# A minibinder against bacterial acyl carrier protein, round by round

The starting design was an 87-residue helical minibinder that sat with its second, third and fourth helices against a bacterial acyl carrier protein.

Target sequence: MSHQSESEEHALTDKETIVKELKKVLVEDLFVSIPEGEIKLEDSIASDLGVDSVGLIELVTILEEKYGIEISSDEAASENLRTLDRLSSLVLAKIAARGDEPVVSESRG

Starting binder: SNEEERLKREIREKHEELIELLKEYEEASPEEEPRVARKIQEVLEEIFELIEELKEEGDEEEVLELEEEAAFFANLLEAYRIIRKYQ

Predicted structure:
Amino acid sequence: MSHQSESEEHALTDKETIVKELKKVLVEDLFVSIPEGEIKLEDSIASDLGVDSVGLIELVTILEEKYGIEISSDEAASENLRTLDRLSSLVLAKIAARGDEPVVSESRG
Amino acid sequence: SNEEERLKREIREKHEELIELLKEYEEASPEEEPRVARKIQEVLEEIFELIEELKEEGDEEEVLELEEEAAFFANLLEAYRIIRKYQ
């Protein structure tokens, strides 16, 4: 039995977008041979998708530039780069931590 | 194979050299940082070349196991970020 909350559904939508962009980066920029539509969340980026150290460095760099985030060496050394699921969760968390509160109207001339 | 074991040993030796250079960079004065960064670049390039040679030996599973070591990747990423400052 699964529980779904409205908050998690919104985060899943945002995570779903990150995952889609990740798959595109993997195929188009890192040249993973698996078609974008067949890449799974649980696939190991290194083992199942064949991304080597150069590719992983490029991937981190691309994501940092794309989302305006910083992934520390400690975060990159953890299990966070193992799978798309883990990496997309890390990216989502870094985006939220960067600026999760743009509630103030910026009406200044 | 003996060639695979030689390559893995060389990669580990270069990784140890990289660790020492990363430490040297952290302690370096601003005037010395570019020199240390050039050394880091050279070692990083050697590591990448050795990894490519290991792949050519045909054991992709062992190459991936080496690259999945957390400290190994973290040090490569840190080295890469340092080199970019001087590019």
């Amino acid at each position: 039995m699964s529980h779904q909350s409205e908050s998690e559904e919104h985060a899943l939508t945002d995570k779903e977008t990150i995952v889609k962009e990740l798959k595109k980066v993997l195929v188009e920029d890192l040249f993973v041979s698996i078609p974008e539509g067949e890449i799974k969340l649980e696939d190991s980026i290194a083992s199942d998708l064949g991304v080597d150290s150069v590719g992983l460095i490029e991937l981190v760099t691309i994501l940092e530039e794309k989302y305006g985030i910083e992934i520390s060496s400690d975060e990159a050394a953890s299990e966070n780069l193992r799978t798309l699921d883990r990496l997309s969760s890390l990216v989502l968390a870094k985006i939220a931590a960067r600026g999760d509160e743009p509630v103030v109207s910026e009406s200044r001339g | 194979s003996n060639e695979e074991e030689r390559l893995k040993r060389e990669i580990r030796e270069k990784h140890e050299e990289l660790i020492e250079l990363l430490k040297e960079y952290e302690e370096a004065s601003p005037e010395e940082e570019p020199r240390v960064a050039r050394k880091i670049q050279e070692v990083l390039e050697e590591i990448f070349e050795l990894i490519e040679e290991l792949k050519e030996e045909g054991d992709e599973e062992e190459v991936l196991e080496l690259e999945e070591e957390a400290a190994f990747f973290a040090n490569l990423l840190e080295a890469y970020r340092i080199i970019r400052k001087y590019q």

Nothing was measured in a laboratory: every structure and outcome here was computed.

On binder helix 4, F73 packed against target L56, I57, A76 and L81. Binder A74 touched target S73, binder L77 lay on target I57 and V60, and binder Y80 also met I57. Binder R81 formed a salt bridge with target E64 and a hydrogen bond to the backbone of target I71, while binder R84 paired with target E65.

On helix 2, binder F48 rested on target V54, and binder K55 paired with target D52, which also had the like-charged binder E52 nearby. From helix 3, binder E67 hydrogen-bonded to target S53.

Each round made substitutions in the best binder so far, called the incumbent.

## Round 1: L77F

Checked in silico, L77F looked like a large downgrade. Binder L77 had rested on target I57 and V60, and with phenylalanine there, the binder could no longer be placed confidently. Both side chains are hydrophobic, so the likely problem was fitting a larger, rigid ring into a space that suited leucine. The starting design remained the incumbent.

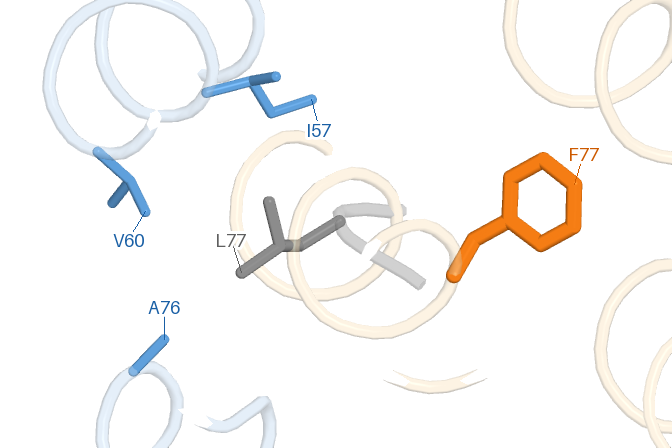
L77F laid onto the earlier design's pose, with the old side chain in gray, the new one in orange and target I57, V60 and A76 in blue. In every panel, a dashed line is a polar contact in that particular model; a bond that most other predictions lack is treated as absent in the text.

## Round 2: F73H+A74S+R81S

Computed against the incumbent, F73H+A74S+R81S came out negative for binding. No reliable arrangement of the complex emerged. Histidine made binder F73's position more polar, serine added a hydroxyl beside target S73, and removing binder R81 took away the charge paired with target E64. Any of these could have hurt, and the set was discarded.

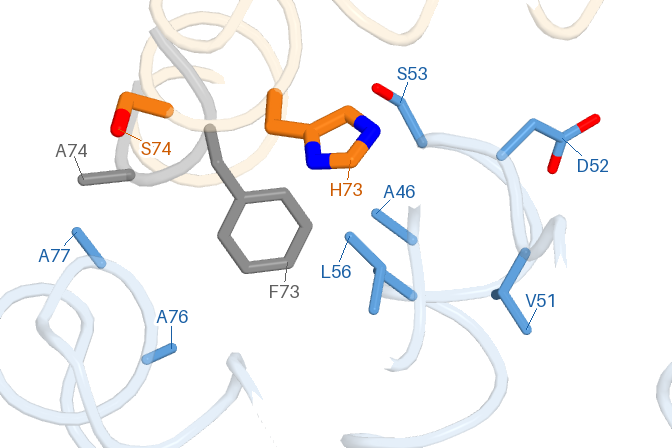
F73H and A74S, with target A46, V51, D52, S53, L56, A76 and A77.

## Round 3: A74V+L77A

The A74V+L77A binder was predicted to bind more weakly than the incumbent. Its position on the target became uncertain. Valine may have crowded target S73, while alanine may have left a gap over target I57 and V60. The two effects could not be separated, and neither substitution was kept.

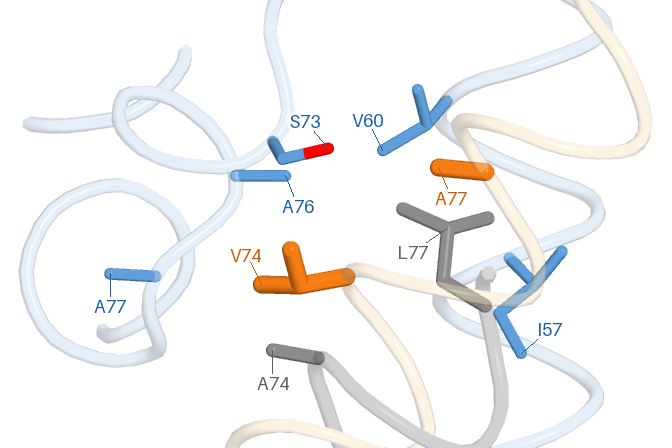
L77A and A74V, with target I57, V60, S73, A76 and A77.

## Round 4: A70I

The A70I variant probably bound worse, according to the prediction. Binder A70, in a loop, had only grazed target A77, and isoleucine left no trustworthy model of the complex. A light contact need not mean spare room, and the branched side chain may not have fitted. Alanine stayed.

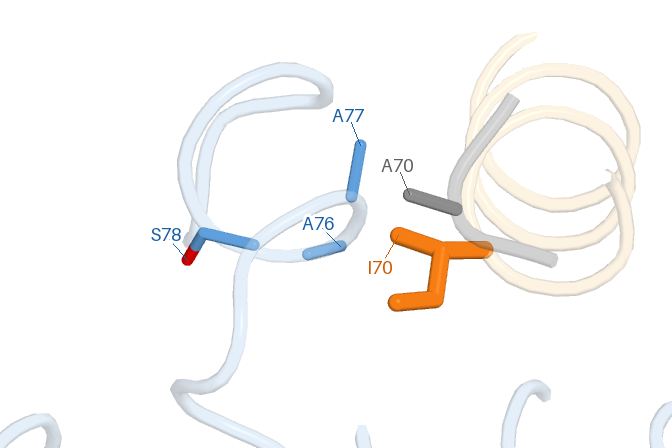
A70I, with target A76, A77 and S78.

## Round 5: L77Q

In silico, L77Q looked like a downgrade. It put a polar amide where binder L77 had met target I57 and V60, and the binder found no dependable placement. Together with the phenylalanine and alanine variants, this suggested a need for a medium-sized hydrophobic side chain, although alanine had not been tested alone. Leucine was retained.

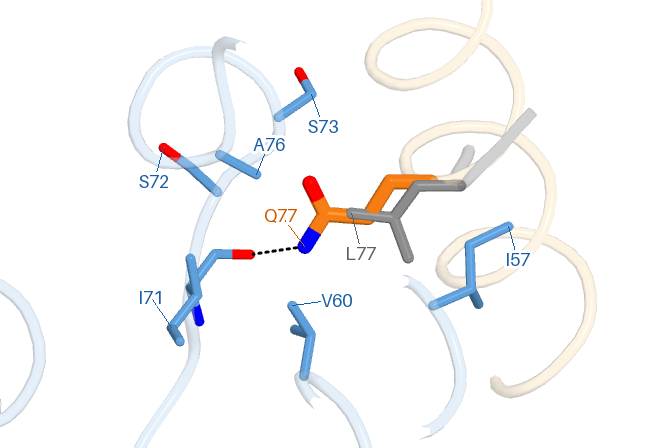
L77Q, with target I57, V60, I71, S72, S73 and A76.

## Round 6: E60F

For E60F, the computed outcome was positive for binding. Binder E60, on helix 3, had made no lasting contact, whereas phenylalanine packed against the target loop at G50, V51 and D52. Binder F48 also gained contact with target I57. The ring plausibly helped by covering more surface, and removing a negative charge near target D52 may have contributed. This variant became the incumbent.

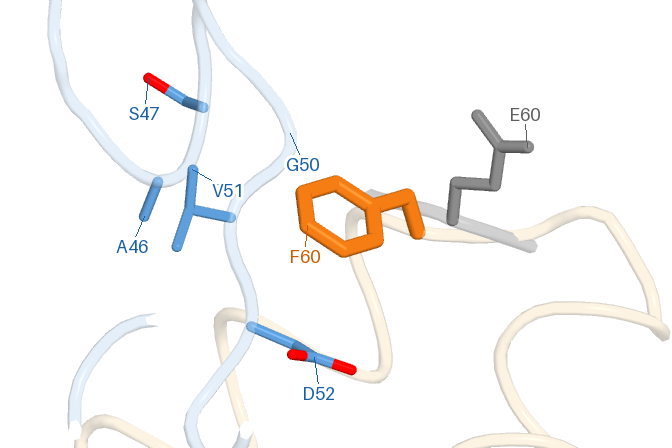
E60F, with target A46, S47, G50, V51 and D52.

## Round 7: E78Q+R81K

With E78Q+R81K, the binder was predicted to bind more strongly than the incumbent. Binder K81 preserved arginine's salt bridge to target E64 and its hydrogen bond to the target I71 backbone. Binder Q78 brushed target S73, where glutamate had made no consistent contact, and binder R84 gained a salt bridge with target E64. Shedding a negative charge may have suited this acidic target, but neither substitution could be credited alone. Both were carried forward.

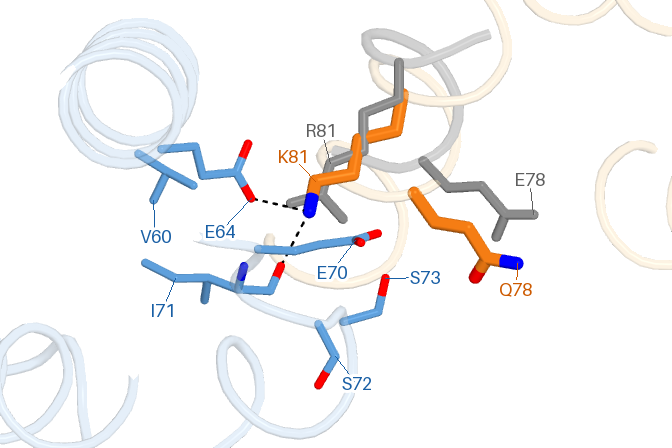
R81K and E78Q, with target V60, E64, E70, I71, S72 and S73.

## Round 8: L66V

The L66V variant probably bound better, as modelled. Neither leucine nor valine at this position on binder helix 3 touched the target consistently, so the contacts did not explain the gain. V66 joined the incumbent.

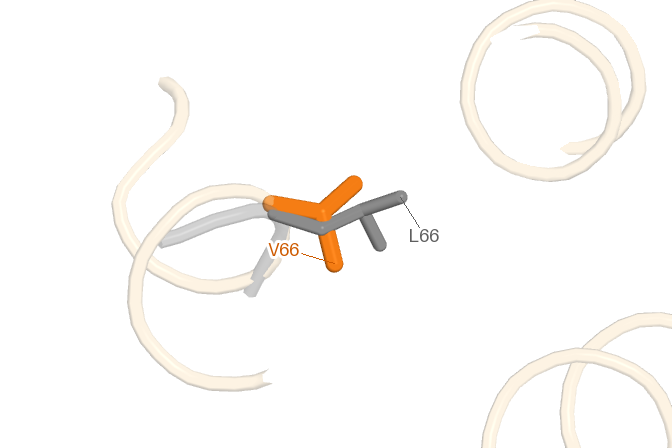
L66V, with no target residue close enough to be drawn.

## Round 9: L64Q

Checked computationally, L64Q looked like a step down. In the incumbent, binder L64 on helix 3 lay against target A46 and S47. Glutamine kept only S47, although binder F60 picked up A46. The polar side chain was probably a poorer cover for this small patch, and leucine stayed.

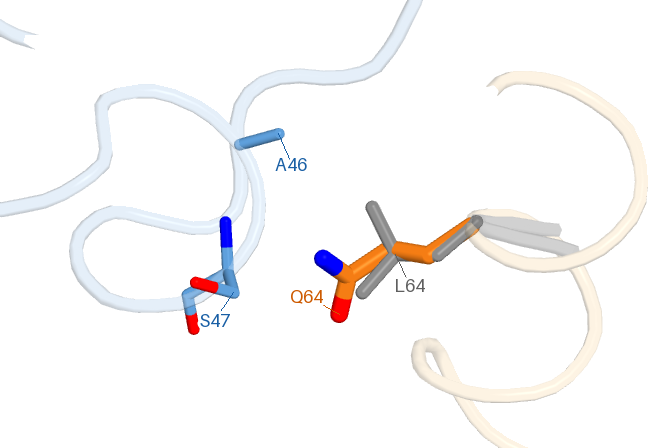
L64Q, with target A46 and S47.

## Round 10: F48H+K55E+K81L

Computed against the incumbent, F48H+K55E+K81L was strongly negative for binding. The complex could not be modelled with confidence. Binder F48 had covered target V54 and I57, a hydrophobic patch likely less suited to histidine. K55E turned the partner of target D52 into a like charge, and K81L removed the amine that had engaged target E64 and I71. Each one's share of the loss was unknown, and all were dropped.

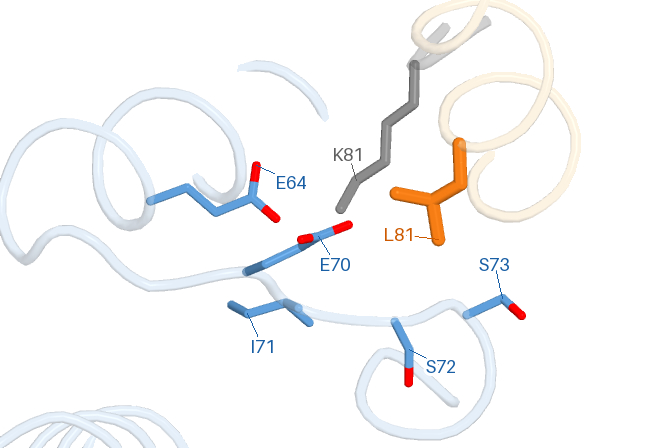
K81L, with target E64, E70, I71, S72 and S73.

## Round 11: R84Q

The R84Q binder was predicted to bind about as strongly as the incumbent. Binder R84's salt bridge with target E64 disappeared, and glutamine formed no steady replacement. That bridge seemed dispensable, perhaps because binder K81 already paired with the same glutamate. The incumbent was unchanged.

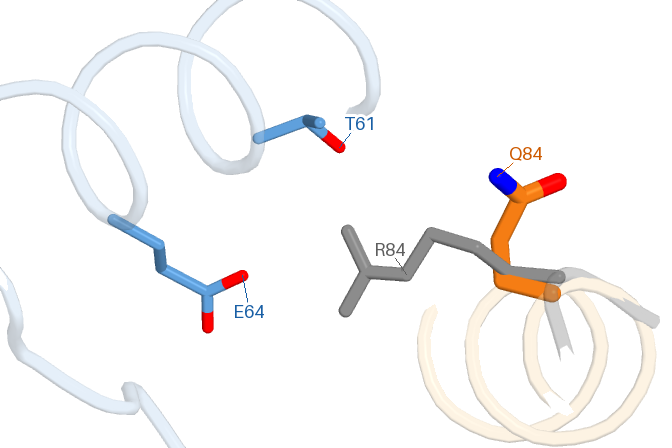
R84Q, with target T61 and E64.

## Round 12: E57V+L64Q

The E57V+L64Q variant probably bound worse, by the computation. Binder position 57, on helix 2, had no stable target contact before or after. Binder Q64 again kept target S47 and lost A46, which binder F60 picked up. Since L64Q alone had already fared worse, it was the likelier cause. Neither substitution was kept.

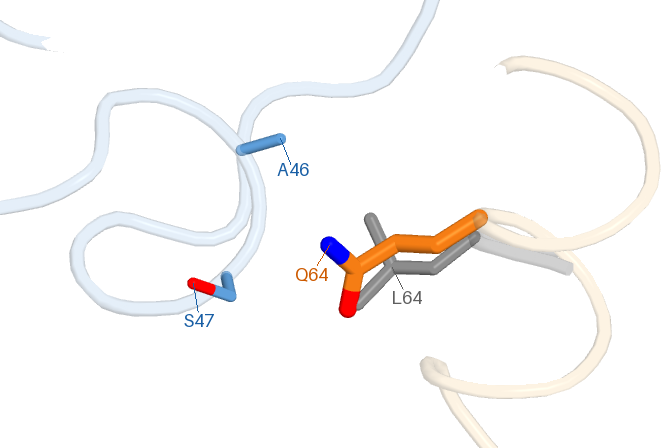
L64Q, with target A46 and S47.

## Round 13: L64Y+K81N

In silico, L64Y+K81N looked like a downgrade. Binder Y64 held target A46 but lost S47. Binder N81, shorter than lysine and uncharged, only skimmed target E64 and I71, giving up the salt bridge and the backbone hydrogen bond. Either substitution could have explained the result, and the incumbent stood.

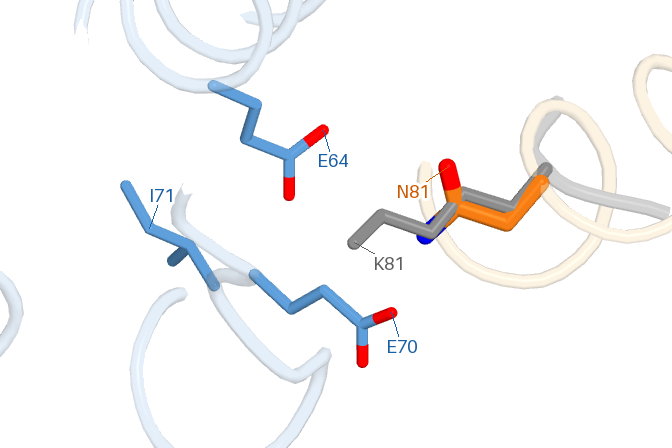
K81N, with target E64, E70 and I71.

## Round 14: N2P+E62S+A71G

For N2P+E62S+A71G, the computed outcome was positive for binding. These binder positions, in helix 1, helix 3 and a loop respectively, made no persistent target contact before or after, leaving the gain unexplained. Proline can suit the start of a helix, serine removed a negative charge, and glycine allows a loop more conformations, but these were only possibilities. The variant became the incumbent.

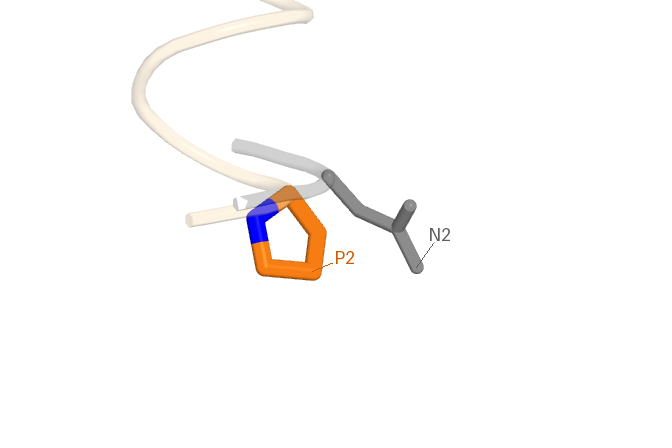
N2P, with no target residue near enough to be drawn.

## Round 15: Y80H

With Y80H, the binder was expected to bind about as strongly as the incumbent. Binder H80 kept tyrosine's contact with target I57 and added a hydrogen bond to target T61, while binder F73 lost contact with target V60. The gain and loss may have cancelled, and a new hydrogen bond often adds little when it replaces bonds to water. Tyrosine stayed.

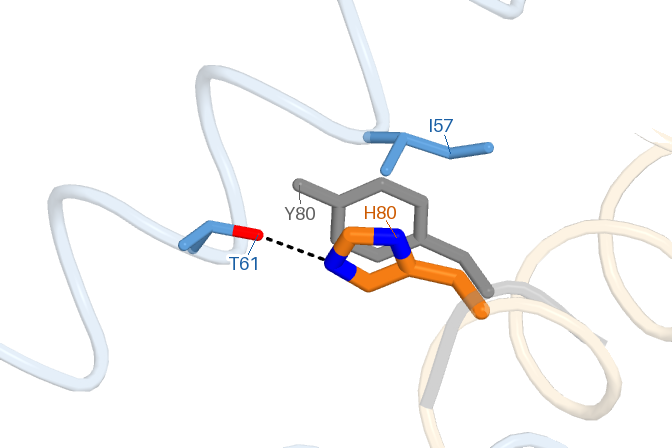
Y80H, with target I57 and T61.

## Round 16: E31G

The E31G variant probably bound about equally well, in the prediction. This binder loop position made no regular target contact as either glutamate or glycine, consistent with the flat result. The substitution was not adopted.

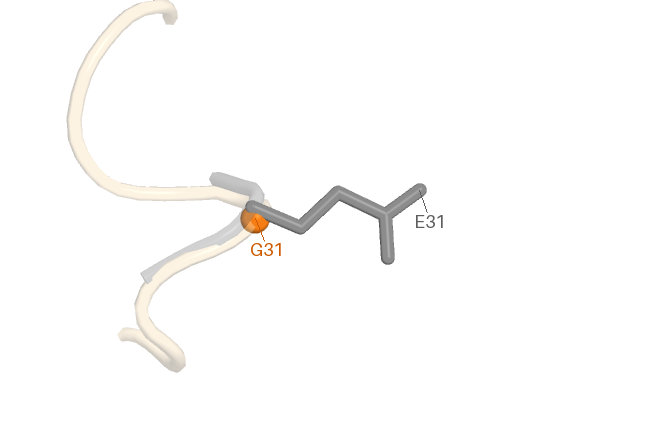
E31G, with no target residue close enough to be drawn.

## The final design

The best design came from round 14 and carried N2P+E60F+E62S+L66V+A71G+E78Q+R81K. It was predicted to bind far better than the starting design, with a confidently modelled interface.

Final binder: SPEEERLKREIREKHEELIELLKEYEEASPEEEPRVARKIQEVLEEIFELIEELKEEGDFESVLEVEEEAGFFANLLQAYKIIRKYQ

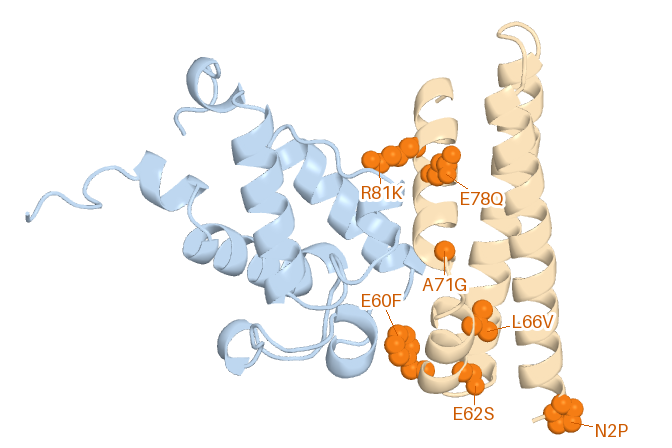
The whole final complex, with the target in pale blue, the binder in pale orange and the side chains that differ from the start as orange spheres.

## What this target wanted from a binder

The predictions favored a hydrophobic center. Binder F73 lay against target S53, L56, I57, V60, A76 and L81, supported by binder F48 on target V54 and I57 and by binder L77 on target V60. Leucine was preferred at 77, while the two phenylalanines were only changed alongside other residues. Either tyrosine or histidine served at binder 80. On helix 3, the predictions favored phenylalanine at binder 60, over target G50 to D52, and leucine at binder 64, over target A46 and S47.

Polar contacts surrounded that center. Binder K55 paired with target D52, binder E67 hydrogen-bonded to target S53, and a long, positive side chain at binder 81 reached both target E64 and the I71 backbone. Binder R84's charge appeared optional. Some gains came from positions with no steady target contact, so these also deserved attention.

The predictions argued against a bulky ring or a polar amide at binder 77, isoleucine's bulk at binder 70, and glutamine at binder 64. On the less direct evidence of combined substitutions, they also disfavored making binder F48 or F73 more polar and removing the positive charges at binder 55 and 81.